Nanobody design against the FAD-binding domain of UDP-N-acetylenolpyruvoylglucosamine reductase

The target was the FAD-binding PCMH-type domain of UDP-N-acetylenolpyruvoylglucosamine reductase from Phenylobacterium zucineum.

Target sequence: RVGGPADVIFLPEDEDDLAAFLKALPAEVPVTVLGVGSNTLVRDGGVDGVVIRLGKAFAKVEPRGEGRLYAGAAALDAVVAREAGKAGIAGLEFYRGVPGTIGGALVMNAGCYGAETKDVLVEAYALTRAGERLTLSNADLGYSYRKSARAAAEPLIFLGALFEGRPDDPAAIEARMAEITERREKTQPI

Starting nanobody, numbered sequentially along the chain: QVQLVESGGGSVQAGGSLRLSCAASGNTDSIYMMGWFRQGPGKEREGVASISTRDGKAYYTDSVKGRFTISQDNAKNTIYLQMNSLKPEDTAMYFCAGADVYFEDVDVEQNYEYWGRGTQVTVSS

A model of the two together, with the target as the first chain:
Amino acid sequence: RVGGPADVIFLPEDEDDLAAFLKALPAEVPVTVLGVGSNTLVRDGGVDGVVIRLGKAFAKVEPRGEGRLYAGAAALDAVVAREAGKAGIAGLEFYRGVPGTIGGALVMNAGCYGAETKDVLVEAYALTRAGERLTLSNADLGYSYRKSARAAAEPLIFLGALFEGRPDDPAAIEARMAEITERREKTQPI
Amino acid sequence: QVQLVESGGGSVQAGGSLRLSCAASGNTDSIYMMGWFRQGPGKEREGVASISTRDGKAYYTDSVKGRFTISQDNAKNTIYLQMNSLKPEDTAMYFCAGADVYFEDVDVEQNYEYWGRGTQVTVSS
């Protein structure tokens, strides 16, 4: 959590604040994005340029009706699974087994137990390094196993994503998530 | 399922100390994180401190660092908030919260699934 002598840490208030910051930042300055509660150690003289730490404004999880759910890039995958289940949205249970945030999942096509981000993603929202807003379809992200060709081609600052699952009984969804939790506990002893 | 009961609130003069407790009962094996939130008059609820039940790592919002200490007694399924050098700005309803996931932040309410009813802390000038 400690930055080096030349490091700058920016904590944007919201998406507009982040976009304005990026537009004002000289293009040659490198940018590293960390999520809420990221435990990435930034040593003295370590990370060049600016570190952007996405706070709670980027961690919202909101059902949007018709089996859809919005999640900010700093939202935890496991929290998305829980909130989807409470809303009767099946198909997102696998996120219970995925460590990290939605932002990381968007970059890595994160998944487990036979499902992955591309199976449920409608579209992702991002800023370019220059601060320009993008809406990227599932296809635009160019997913393969644990990779997004689009994200690998140029750095994006993800803001959030819209997901879509299937309607199902919340009790059935909870049961599937409980199975995932049990598998994780057996494979990750204290 | 999981119940959280806060205690230890009250009135104190600025510069004083209070210790809050939160006892958890029910299916407490599922709780990976516990924490404290507070809501002052006319303000949004904000995170204060959190602690991992597994390894005891603690996290704090900047305004309380050095003054507040979160701790736990796993044998009693209880967490504490020791509040020293209290200021009038610390006046709030304090809520205990619990979560079935691990994280390193203090101020994301949606991370928490279980909530207590709160205990009032009033700091007079």

All structures here came from a model, and the effects on binding were predicted from those structures rather than measured.

1. The first mutant, V101I in the nanobody's CDR3 loop, was predicted to bind far worse than the starting design. V101 had rested against A78, in a helix of the target, whereas the mutant could not be placed on the target with confidence. Isoleucine is just as hydrophobic and only one carbon larger, so the contacts offered no clear reason for such a drop. The starting design remained the running best.

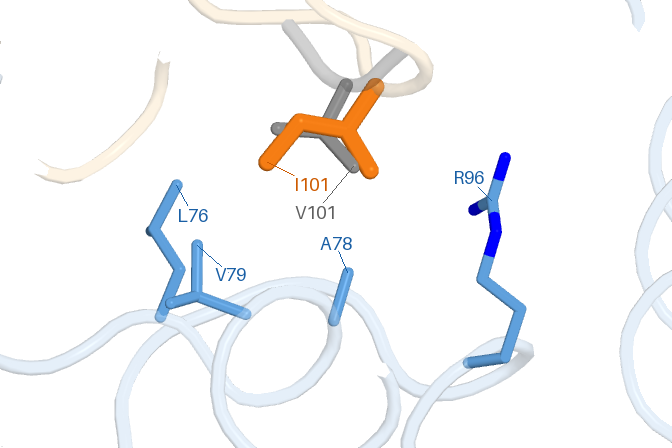
V101I beside target residues L76, A78, V79 and R96, with the old side chain in gray, the new one in orange and the target's residues in blue. The close-ups each come from a single predicted structure, whose polar contacts are dashed; the description keeps to bonds found in a majority of the models.

2. E113D, also in CDR3, came out far behind in the prediction and was dropped. The nanobody's E113 had lain against R82 on the same target helix, and with aspartate there the model found no reliable binding arrangement. Aspartate keeps the negative charge on a shorter stalk, which suggested that reaching the arginine mattered as well as complementing its charge.

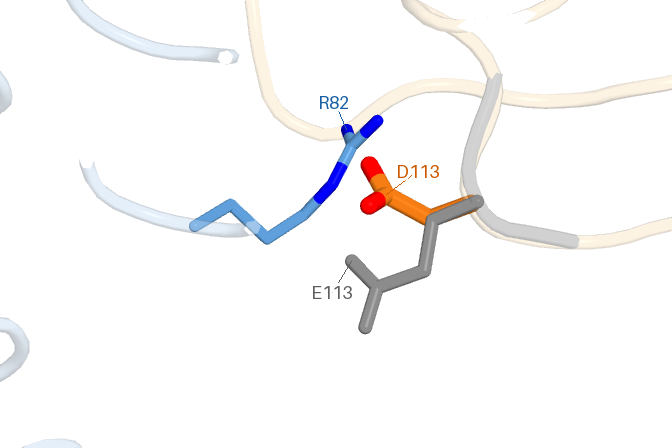
E113D overlaid on the earlier design's pose, next to the target's R82.

3. The CDR1 pair S30K/Y32R was predicted to improve binding and became the running best. Neither serine nor lysine at position 30 touched the target consistently. Y32 had only grazed the target's E185, and R32 made no stable contact in this model, while the nanobody's D100 lost its salt bridge to the target's R96. The contacts therefore did not explain the gain. Extra positive charge near the acidic E185 may have helped, but neither replacement was tested alone.

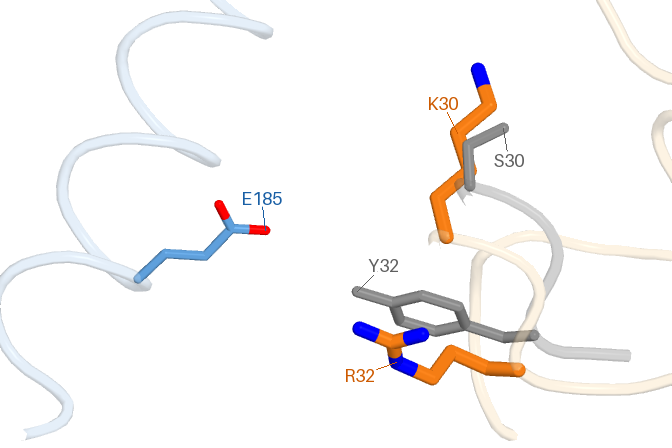
S30K/Y32R in close-up, with the target's E185.

4. With E104S/D107Q in CDR3, the design scored far below the running best in the prediction and was discarded. No dependable model of the complex emerged. E104 had merely brushed the target's G37 and S38, but D107 had lain against the target's loop residue K56 and formed a salt bridge with it. Glutamine can hydrogen-bond to lysine but cannot balance its charge, making the loss of that pairing a plausible cause, though E104S may have contributed.

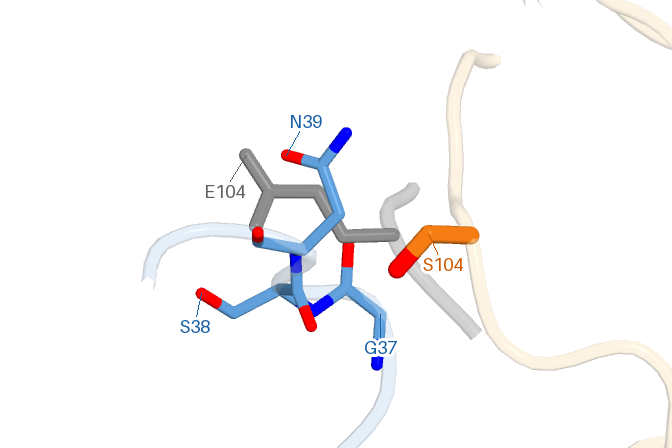
E104S near target residues G37, S38 and N39.

5. D107L on its own was predicted to impair binding severely, and D107 stayed. Leucine is roughly the shape of aspartate, but it has no charge to offer the target's K56, and the mutant's position on the target became uncertain. Because nothing else had changed, this was more direct evidence that the lysine favored an acidic partner.

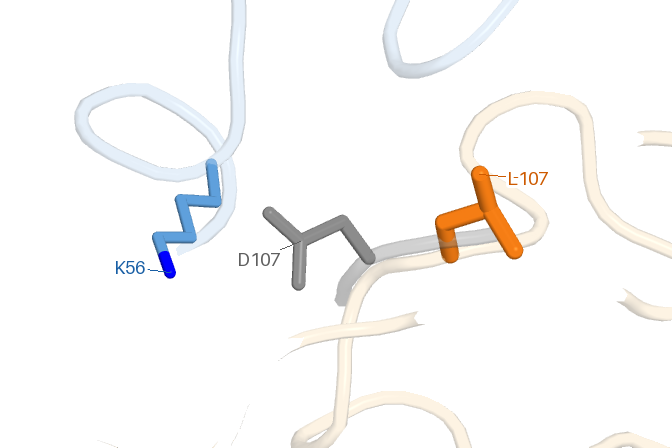
D107L overlaid on the earlier design's pose, facing the target's K56.

6. The CDR3 replacement Q110V came out ahead in the prediction and was carried forward with S30K/Y32R. Q110 had leaned on V61, in a target strand, and hydrogen-bonded to its backbone. Valine gave up that bond but kept the contact with V61 and also nestled against V79 and E83 on the target helix. The hydrogen bond from the nanobody's backbone to the target's R82 survived. A compact nonpolar group between the strand and the helix was apparently worth more than glutamine's polar tip.

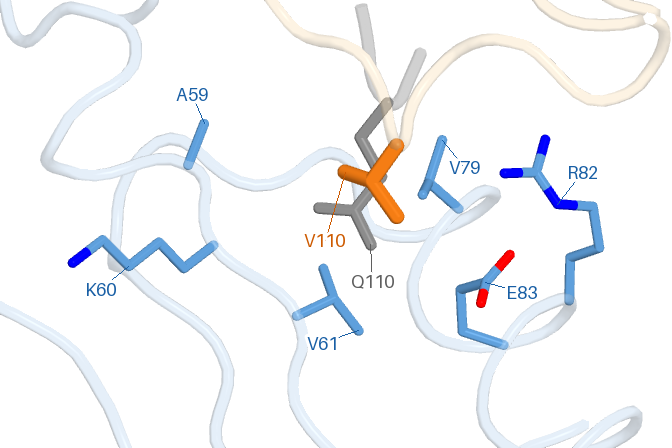
Q110V among target residues A59, V61, V79, R82 and E83.

7. V101A was predicted to bind worse than the running best and was not kept. Valine had covered the target's A78, while alanine lost that contact and only skimmed the target's L76. A lone methyl group was probably too small to bury this nonpolar stretch of surface.

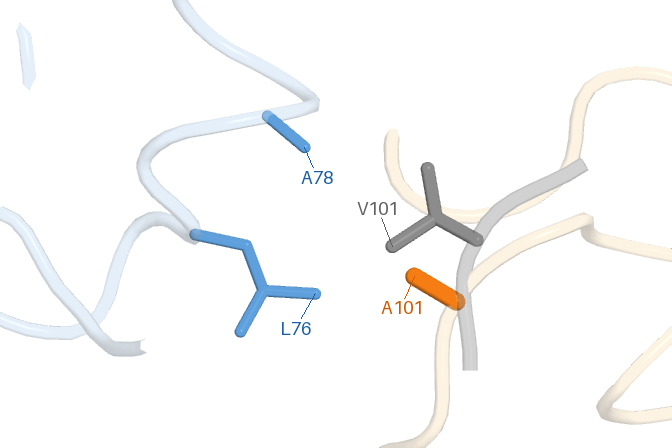
V101A beside target residues L76 and A78.

8. The prediction put E104Q/V110L behind the running best, which stood unchanged. E104 had made glancing contact with the target's G37 and N39, and Q104 had no regular partner. L110 met the same target residues as valine, V61, V79 and E83, and kept the backbone hydrogen bond to R82.

Other nanobody residues did change partners. N111 lost its backbone hydrogen bond to the target's R82 and settled against L76, E113 stopped resting on R82, and D100 regained its salt bridge with the target's R96. The bulkier leucine may have nudged the loop away from its hold on R82, although its effect could not be separated from that of E104Q.

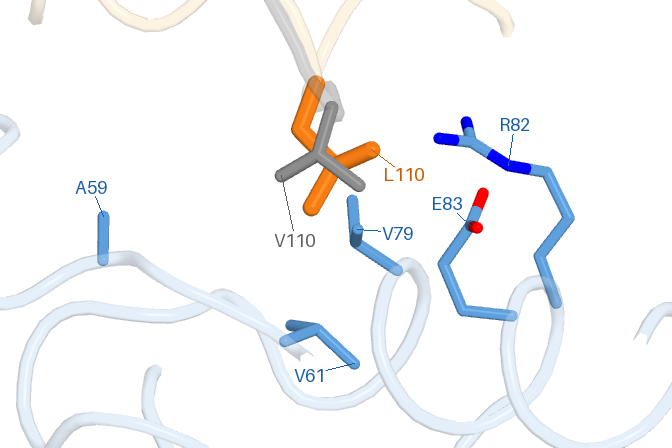
V110L among target residues A59, V61, V79, R82 and E83.

9. V108Q/E113W, both in CDR3, was predicted to bind much worse and was set aside. V108 had sat against the target's loop residues K56 and A59, and E113 against its R82, but the mutant had no convincing placement. Glutamine put a polar amide where valine had supplied nonpolar contact, and tryptophan swapped the arginine's acidic neighbor for a large neutral ring. Either change could have accounted for the result.

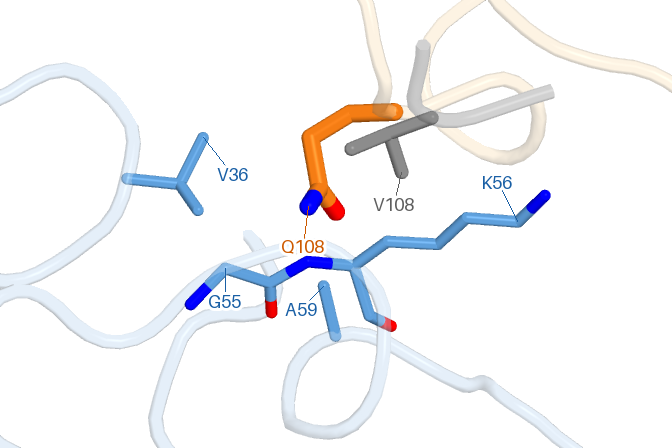
V108Q near target residues V36, G55, K56 and A59.

10. R32Y/V110D scored well below the running best in the prediction, so R32 and V110 were retained. In the running best, R32 was by now modelled in a salt bridge with the target's E185, and V110 lay against V61, V79 and E83. The mutant yielded no trustworthy complex. Tyrosine could not maintain the salt bridge, while aspartate brought a negative charge next to two valines and the like-charged E83. Since the starting design had docked with Y32, V110D was the likelier cause, though it was not tested separately.

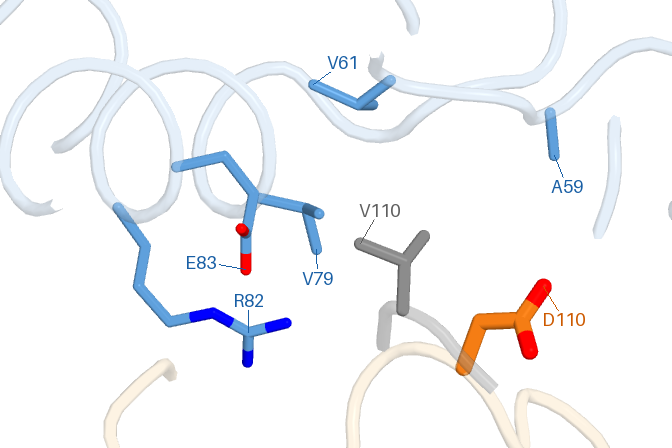
V110D among target residues A59, V61, V79, R82 and E83.

11. The single replacement V110A was predicted to impair binding, and valine stayed. Alanine preserved the backbone hydrogen bond to the target's R82, which needs no particular side chain, but no longer reached V61, V79 or E83. The nanobody's V108 also traded its contact with the target's A59 for one with V36. This supported the idea that valine's benefit at position 110 came from filling the space between strand and helix.

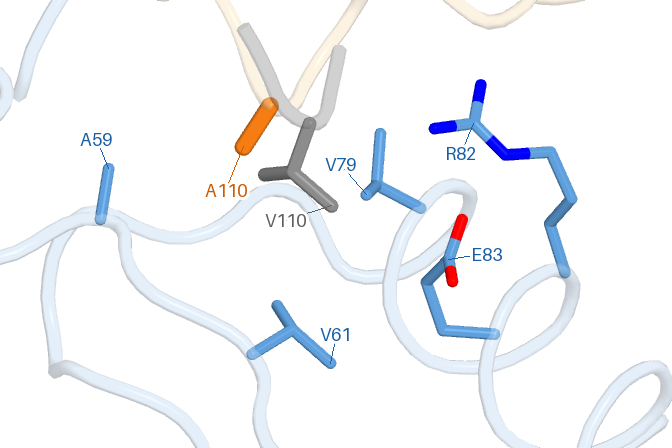
V110A among target residues A59, V61, V79, R82 and E83.

12. A99S/V101I, both in CDR3, came out ahead in the prediction and joined S30K/Y32R/Q110V in the running best. A99 had had no consistent target contact, and S99 lightly touched the target's R82. I101 kept valine's contact with A78 and extended to V79, plausibly burying more of the target helix.

Yet V101I alone had been predicted to bind far worse in the first mutant. Its effect seemed to depend on context, supplied by S99, by the replacements adopted in between, or by both. The gain could be credited only to the pair in this background.

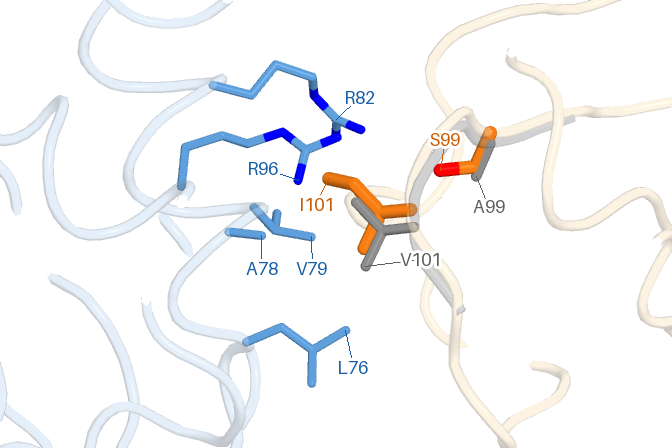
A99S/V101I near target residues L76, A78, V79, R82 and R96.

13. For D100M/I101R, the prediction fell far behind the running best, and neither replacement was kept. D100 had been only just in touch with the target's R96, while I101 had covered A78 and V79. The model could not settle on a bound position for the mutant. Arginine placed a positive charge on a nonpolar patch near the target's R82 and R96, just as methionine removed a negative one. That combination probably suited neither the patch nor its basic surroundings.

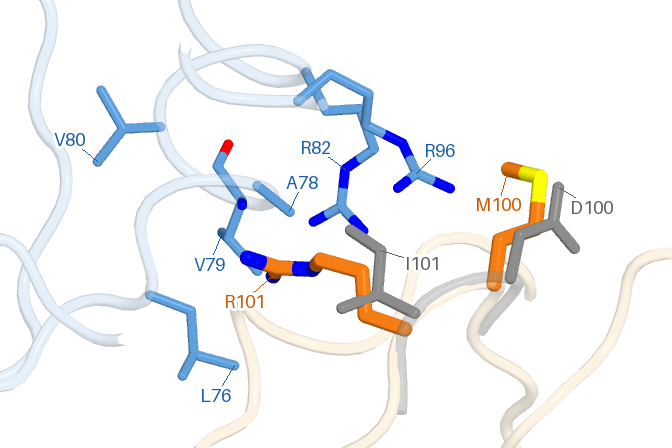
D100M/I101R overlaid on the earlier design's pose, near target residues A78, V79, R82 and R96.

14. D107Y/E113Y was predicted to bind far worse and was not carried forward. In the running best, D107 formed a salt bridge with the target's K56, and E113 formed one with its R82. Y107 only brushed V36 and K56, while Y113 still lay against R82 but lacked the charge to pair with it. The nanobody's D100 picked up a salt bridge to R82, apparently without making up the loss. Aromatic rings can interact with positive side chains, but here they seemed poor substitutes for the acids.

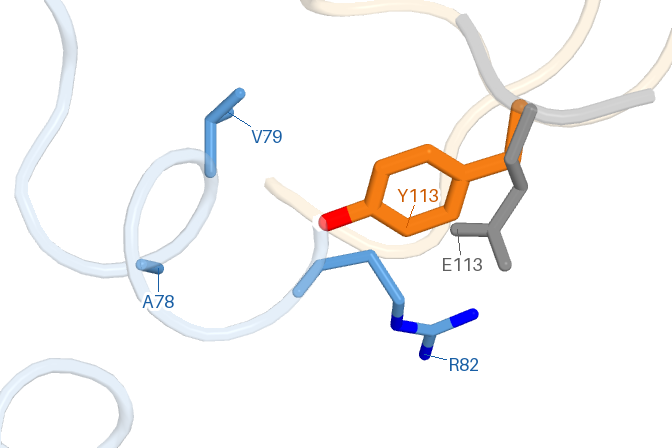
E113Y beside target residues A78, V79 and R82.

15. F103S/V110T, both in CDR3, scored below the running best in the prediction and was dropped. The F103 ring had rested on the target's loop residue L76, which serine scarcely reached. T110 kept the backbone hydrogen bond to the target's R82 and added a hydrogen bond to the backbone of A59, but lost valine's close fit against V61, V79 and E83. Both replacements gave up nonpolar contact, and the new hydrogen bond did not appear to compensate.

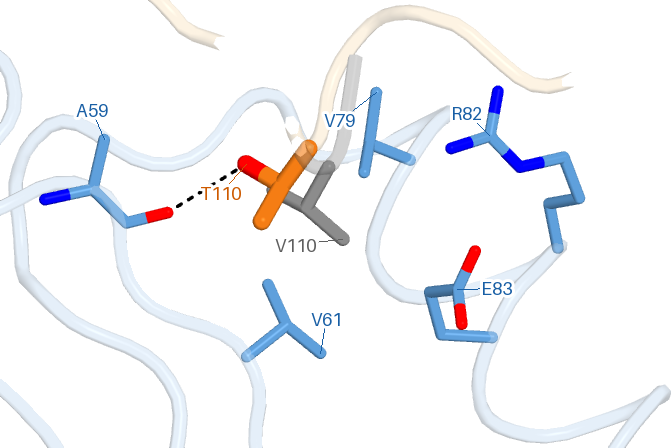
V110T among target residues A59, V61, V79, R82 and E83.

The best design overall was mutant 12, which differed from the start by S30K/Y32R/A99S/V101I/Q110V. It was predicted to bind far better than the starting nanobody, and its interface was modelled with confidence.

Final nanobody: QVQLVESGGGSVQAGGSLRLSCAASGNTDKIRMMGWFRQGPGKEREGVASISTRDGKAYYTDSVKGRFTISQDNAKNTIYLQMNSLKPEDTAMYFCAGSDIYFEDVDVEVNYEYWGRGTQVTVSS

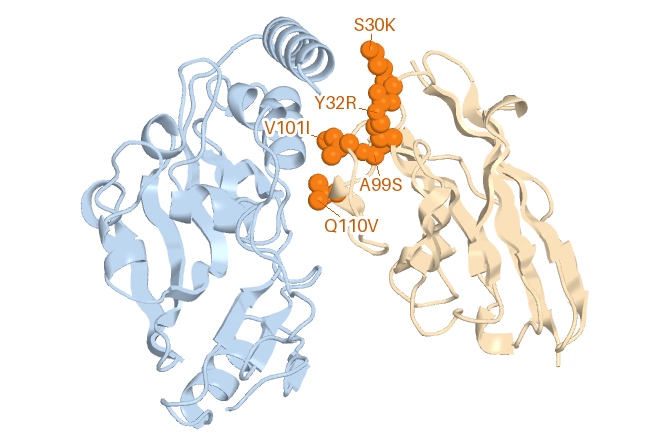
The whole final complex, with the target in pale blue, the nanobody in pale orange and the side chains that differ from the start as orange spheres.

For this target, the predictions favored a CDR3 that combined close nonpolar contact with well-placed acids. Nanobody position 110 did best with valine against the target's V61, V79 and E83. Position 101 suited a branched hydrophobic residue over the target's A78, with isoleucine also reaching V79 but coming out ahead only alongside the other adopted replacements. The nanobody's F103 covered the target's L76, and its V108 met K56 and A59, though neither position was varied alone.

Among polar contacts, the predictions favored the nanobody's aspartate 107 opposite the target's K56 and a full-length glutamate at 113 opposite R82. That arginine also hydrogen-bonded to the nanobody's backbone at V110 and N111. In CDR1, R32 paired with the target's E185, although its benefit was never separated from that of K30. The changes to avoid, by these predictions, were neutralizing the acid at 107 or 113, shortening the one at 113, shrinking 101 or 110 to alanine, and probably placing charged or polar side chains on the target's nonpolar patch around V61, A78 and V79.